A nanobody against prefoldin subunit 2

The target is an animal prefoldin subunit 2, part of a chaperone that passes newly made proteins to a chaperonin for folding.

Target sequence: MAAKGKGKTQEQIVAGFQELRQQQRAVAGKISELNGDLKEHEIVIDTLKETESSRKCFRMVGGVLVEHTVEGVLPALINHKEQDKVYIKHIHNIGKGLLF

Starting nanobody: QVQLQESGGGLVQAGGSLRLSCKASGITFSNNVMTWYRQAPGKERELVALIMSSGIIFTVDSVKGRFTISRDNVQNTVYLEMNNLKPEDTAVYYCNAQDIYSGESYWGQGTQVTVSS

The site combines a helical face, running from S32 to E50, with a neighbouring strand, K56 to V61. Its hydrophobic residues, including I43, V44, L48 and, from another helix, L77, are bordered by charged ones such as E40 and R55. The nanobody lays CDR2 along the strand and against the helix, while CDR1 and CDR3 meet the helix near target E40 and I43. Numbering is sequential along each chain and follows no antibody scheme.

Every structure described here, and every gain, loss or neutral effect, is a computational estimate rather than a measurement. Each mutant is built on and compared with the reference, the best design so far, which is initially the starting nanobody.

1. Predicted binding verdict, I57K+F58V+D99Y in the binder: worsened. In CDR2, the ring of F58 lies against target V44, L48, R59 and L77, whereas valine reaches only C57. Binder L47 and L50 also lose target T47. K57 keeps the backbone hydrogen bond to target M60, and Y99 in CDR3 only grazes I43, as aspartate did. Removing the ring from its largely hydrophobic seat is the likeliest cost.

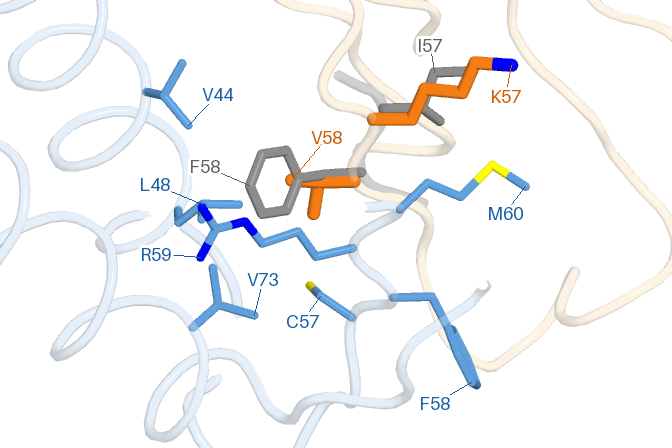
Binder F58V and I57K near target V44, L48, C57, R59 and M60, with old side chains in gray, new ones in orange and target residues in blue. Each close-up shows one of several predicted models, with close polar atoms joined by dashes; the description keeps to bonds found in a majority of the models.

2. Introduced into the binder, S53P+I57R gives a predicted affinity that is severely compromised. The mutant cannot be placed reliably on the target. In the reference, S53 of CDR2 hydrogen-bonds to target E40 through both backbone and side chain, and proline has neither an amide hydrogen nor a hydroxyl to offer. That is a plausible cause, although arginine beside target M60 may contribute.

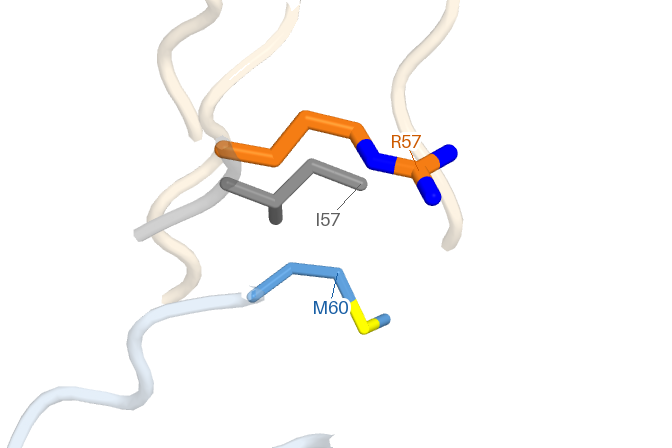
Binder I57R beside target M60.

3. The L50M+M52N+Y101M variant's modelled grip on the target is far looser than before. No dependable complex emerges, so only the old contacts can guide us. In CDR2, L50 covers target V44 and T47, and M52 spans E40, H41 and V44; in CDR3, Y101 rests over G36. Short, polar asparagine seems a poor substitute for methionine against the helix, but its effect is not isolated.

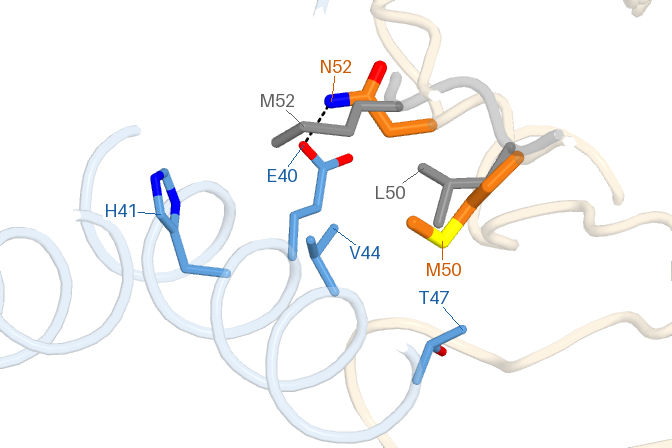
Binder M52N and L50M with target E40, H41, V44 and T47.

4. Predicted binding verdict, L50Q+S54G+F58D in the binder: much worsened. Again the binding mode is unresolved. S54 only brushes target E40, but L50 and F58 together cover the patch around target V44. Burying an amide and a carboxylate there would strip them of water with little compensation, which probably accounts for the loss.

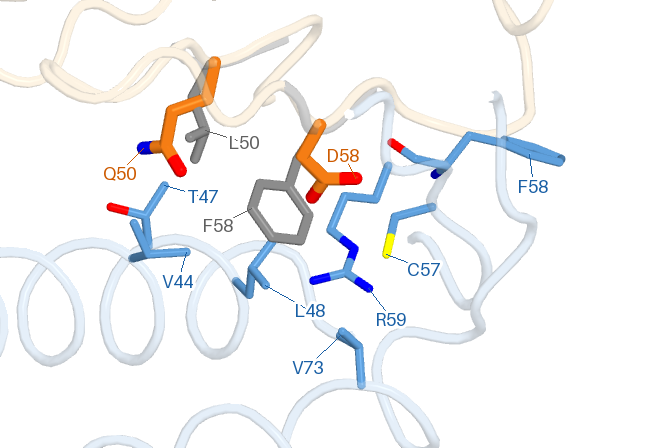
Binder F58D and L50Q, laid onto the reference pose, with target V44, T47, L48 and R59.

5. Introduced into the binder, S53G+I57M+I100R leaves the computed affinity roughly conserved. G53 gives up the side-chain hydrogen bond to target E40 but retains the backbone one. M57 keeps its backbone bond to target M60 and adds side-chain contact. In CDR3, R100 lies along target G36, K39 and E40 as isoleucine did, and forms a salt bridge to E40. Gains and losses may cancel, and the reference stands.

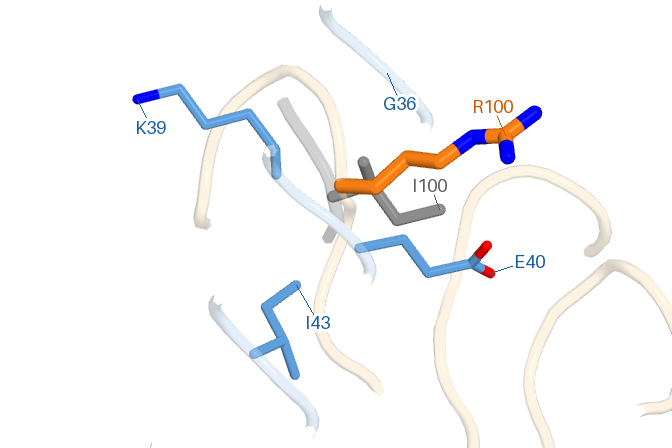
Binder I100R with target G36, K39, E40 and I43.

6. The G55L+Q98F variant is predicted to hold the target far more loosely than before. It has no trustworthy placement, so the cause is uncertain. G55 makes no lasting target contact, but glycine may allow a CDR2 turn that leucine would strain. Q98 of CDR3 leans on target I43, where a rigid ring may not fit.

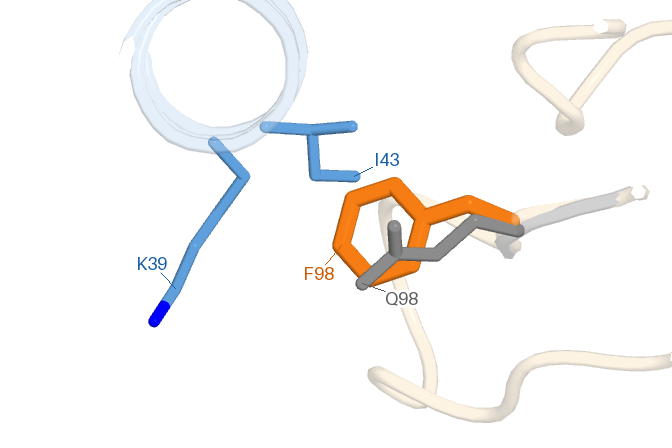
Binder Q98F, laid onto the reference pose, near target K39 and I43.

7. Predicted binding verdict, S53T+I100T in the binder: improved. T53 preserves serine's backbone and side-chain hydrogen bonds to target E40 and, with its extra methyl group, also nestles against that residue. The smaller T100 withdraws from target G36 and K39 but stays on E40. Framework Y37 gains a hydrogen bond to target E50. A closer fit around E40 is a reasonable explanation, and this mutant becomes the reference.

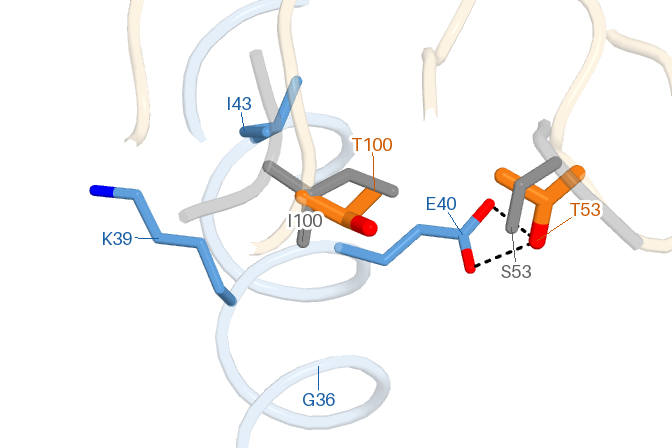
Binder I100T and S53T with target G36, K39, E40 and I43.

8. Introduced into the binder, I56V+T59G+D99E gives a predicted affinity that is improved. In CDR2, V56 keeps target V61 while releasing R59, and G59 maintains the backbone hydrogen bond to target F58, which needs no side chain. E99 remains at the fringe of target I43, and framework K64 picks up target L65. These small shifts do not clearly explain the gain. All three substitutions enter the reference.

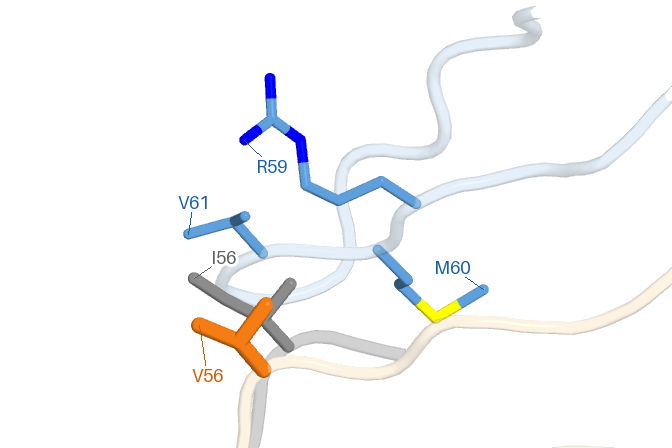
Binder I56V beside target R59, M60 and V61.

9. The N32S+S54K+T100S variant's modelled grip is tighter than before. Position 32 of CDR1 has no lasting target contact with either side chain. K54 lightly touches target E33 as well as E40, bringing positive charge near an acidic stretch. S100 merely skims the helix, while binder Y101 gains a hydrogen bond to the backbone of target S32. The charge may help, or the smaller serine may let CDR3 settle. This mutant is the new reference.

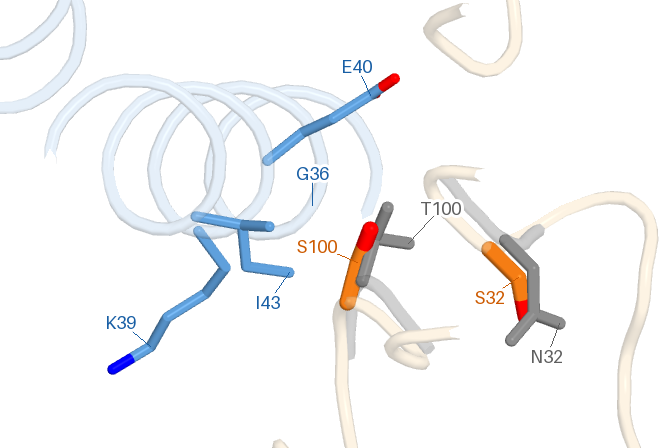
Binder T100S and N32S, shown with target G36, K39, E40 and I43.

10. Predicted binding verdict, L50V+T53V in the binder: worsened. The shorter V50 no longer reaches target V44 and T47. V53 keeps the backbone bond and close contact with target E40, but has no hydroxyl for the side-chain bond. Binder I57 also loses its side-chain contact with target M60. Since mutant 5 lacked that hydroxyl without a net penalty, the gap at position 50 may matter more.

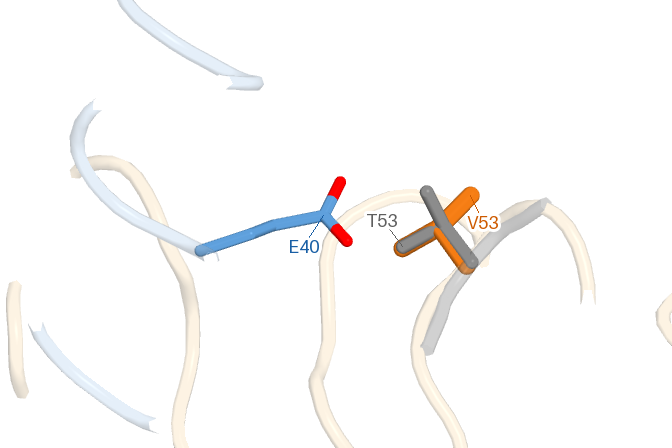
Binder T53V beside target E40.

11. Introduced into the binder, V33L+E99Y+Y101R gives a computed affinity that is compromised. In CDR1, L33 stays on target I43 but trades E40 for V44. R101 hydrogen-bonds to target S32, yet loses tyrosine's contact with G36, a glycine whose bare surface suits a flat ring. Y99 remains peripheral, and the bond from binder Y37 to target E50 disappears. The changes at 33 and 101 are both plausible causes.

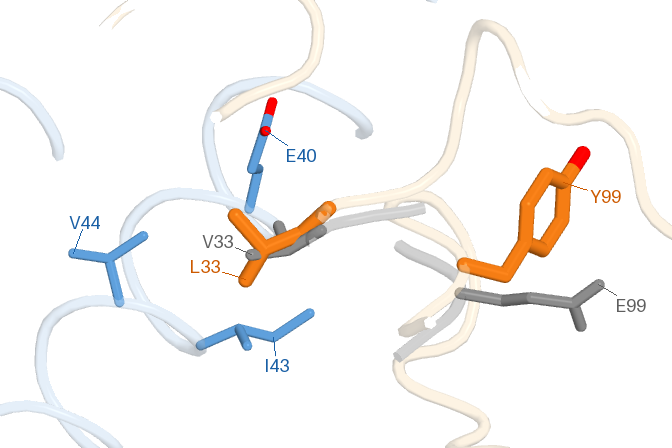
Binder V33L and E99Y with target E40, I43 and V44.

12. The M52I+Q98K variant's predicted hold on the target is much looser than before. Where methionine lay closely along target E40, H41 and V44, the shorter, branched isoleucine makes only glancing contact. K98 still meets target I43. Further off, binder Y37 loses target E50, L47 loses T47, and binder D61 comes near the like-charged target E67. Hydrophobicity alone appears insufficient at 52, though the lysine may share the blame.

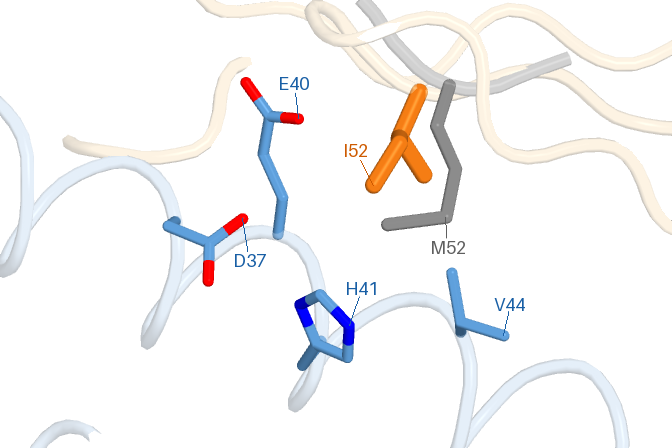
Binder M52I with target D37, E40, H41 and V44.

13. Predicted binding verdict, L50T+M52Q+E99L in the binder: much worsened. T50, like valine before it, falls short of target V44 and T47. Q52 stays against target E40 and V44 and even hydrogen-bonds to E40, but loses H41. L99 only grazes I43, and binder Y101 loses its bond to target S32. The new polar contact apparently cannot repay the loss of nonpolar cover on the helix.

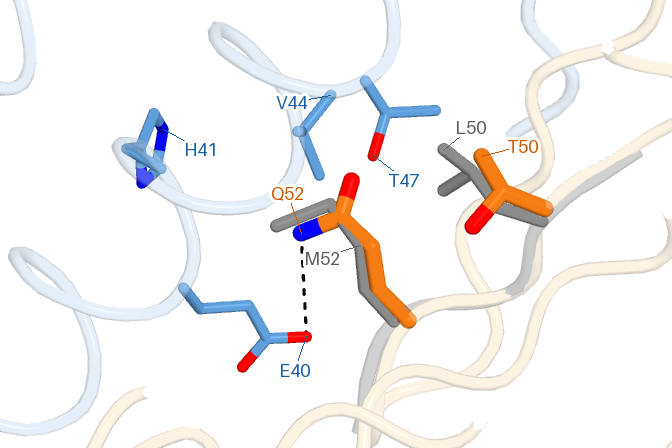
Binder M52Q and L50T with target E40, H41, V44 and T47.

14. Introduced into the binder, M52F+Y101H gives a predicted affinity that is sharply reduced. F52 touches the same target residues as methionine, while the smaller H101 loses the hydrogen bond to target S32 and scarcely meets G36. Binder Y37 loses its bond to target E50, and binder D61 its salt bridge to target R55. These distant losses suggest that the rigid ring at 52 shifts the nanobody, although the weakened CDR3 contact could also be responsible.

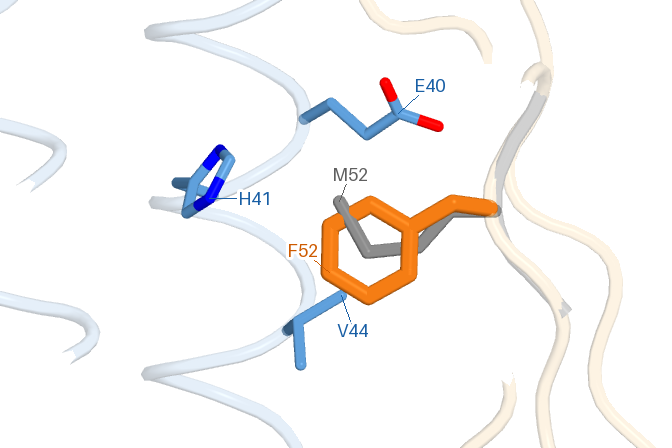
Binder M52F with target E40, H41 and V44.

15. The V56A+I57L+E99T variant's modelled grip is looser than before. Alanine retains only a slight touch on target V61, against which valine sat closely. L57 preserves the backbone bond and side-chain contact with target M60 and adds target F58, while T99 stays marginal. Lost hydrophobic contact at 56 is the simplest reading.

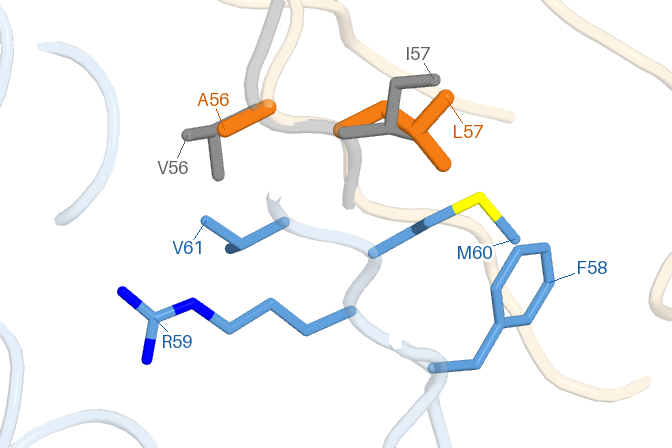
Binder I57L and V56A along target F58, R59, M60 and V61.

16. Predicted binding verdict, V33I+Y101W in the binder: worsened. I33 meets target E40 and I43 just as valine does. W101 spreads over target S32, N35, G36 and K39, but gives up tyrosine's hydrogen bond to the S32 backbone. The broader contact may not make up for that bond, or the extra bulk at 33 may be unwelcome.

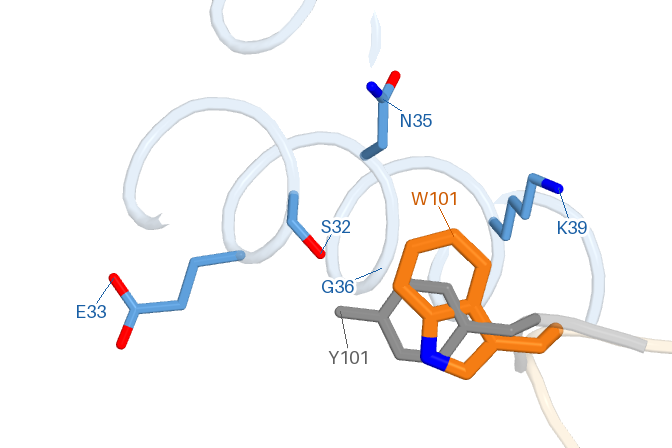
Binder Y101W with target S32, N35, G36 and K39.

17. Introduced into the binder, F58Y+G59T gives a computed affinity that is severely compromised. Y58 keeps target V44 and L48 but exchanges R59 and L77 for V73. T59 maintains the backbone bond to target F58, while binder V60 and D61 lose their contacts with target R55. Threonine occupied position 59 in earlier references, so suspicion falls mainly on the tyrosine hydroxyl, which may fit poorly among hydrophobic side chains.

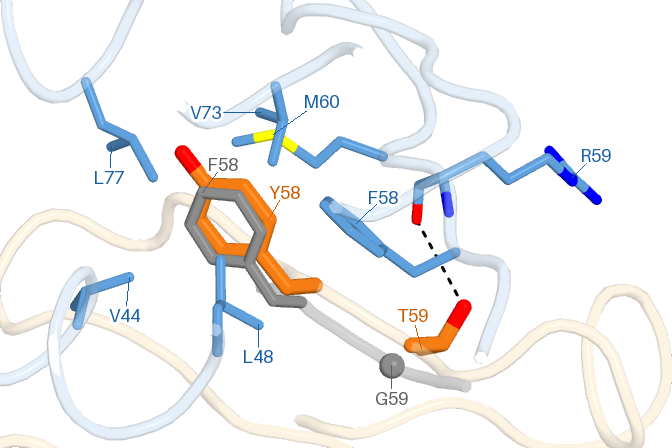
Binder F58Y and G59T with target V44, L48, F58, R59, V73 and L77.

The best design overall is mutant 9, which carries N32S+S53T+S54K+I56V+T59G+D99E+I100S relative to the start. Its interface is modelled with confidence, and its predicted binding is far better than that of the starting nanobody.

Final nanobody: QVQLQESGGGLVQAGGSLRLSCKASGITFSNSVMTWYRQAPGKERELVALIMTKGVIFGVDSVKGRFTISRDNVQNTVYLEMNNLKPEDTAVYYCNAQESYSGESYWGQGTQVTVSS

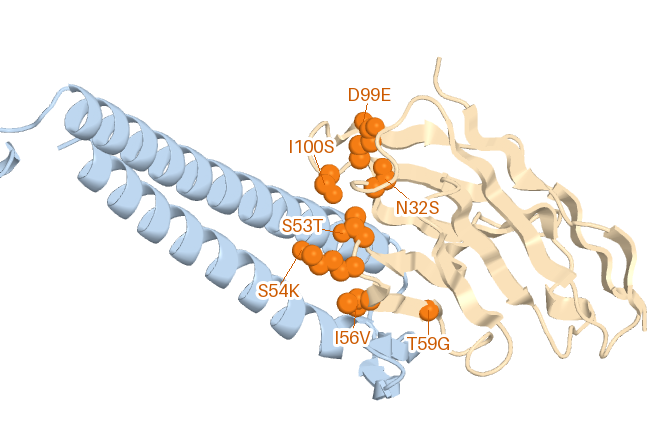
The whole final complex, with the target in pale blue, the binder in pale orange and side chains that differ from the start as orange spheres.

No substitution was tested alone, so preferences at individual positions are inferences. The predictions favor a hydrophobic CDR2 core around target V44: phenylalanine at binder 58, leucine at 50 and flexible methionine at 52. Beside it, binder 57, 59 and 61 pair with the target strand through their backbones, with glycine sufficient at 59, and valine at 56 covers target V61. Target E40 is best met by a residue at 53 that offers a backbone amide and, preferably, a hydroxyl, as threonine does.

Around this core, the predictions favor binder V33 and Q98 against target I43, a small polar residue at 100, and tyrosine at 101 to cover target G36 and bond to the S32 backbone. The framework adds polar links, from Y37 to target E50, from E46, D61 and S62 to R55, and from K64 to E67. They argue against shorter or polar side chains at 50 and 58, polar, branched or aromatic replacements at 52, proline at 53, alanine at 56, and even an added hydroxyl on the ring at 58.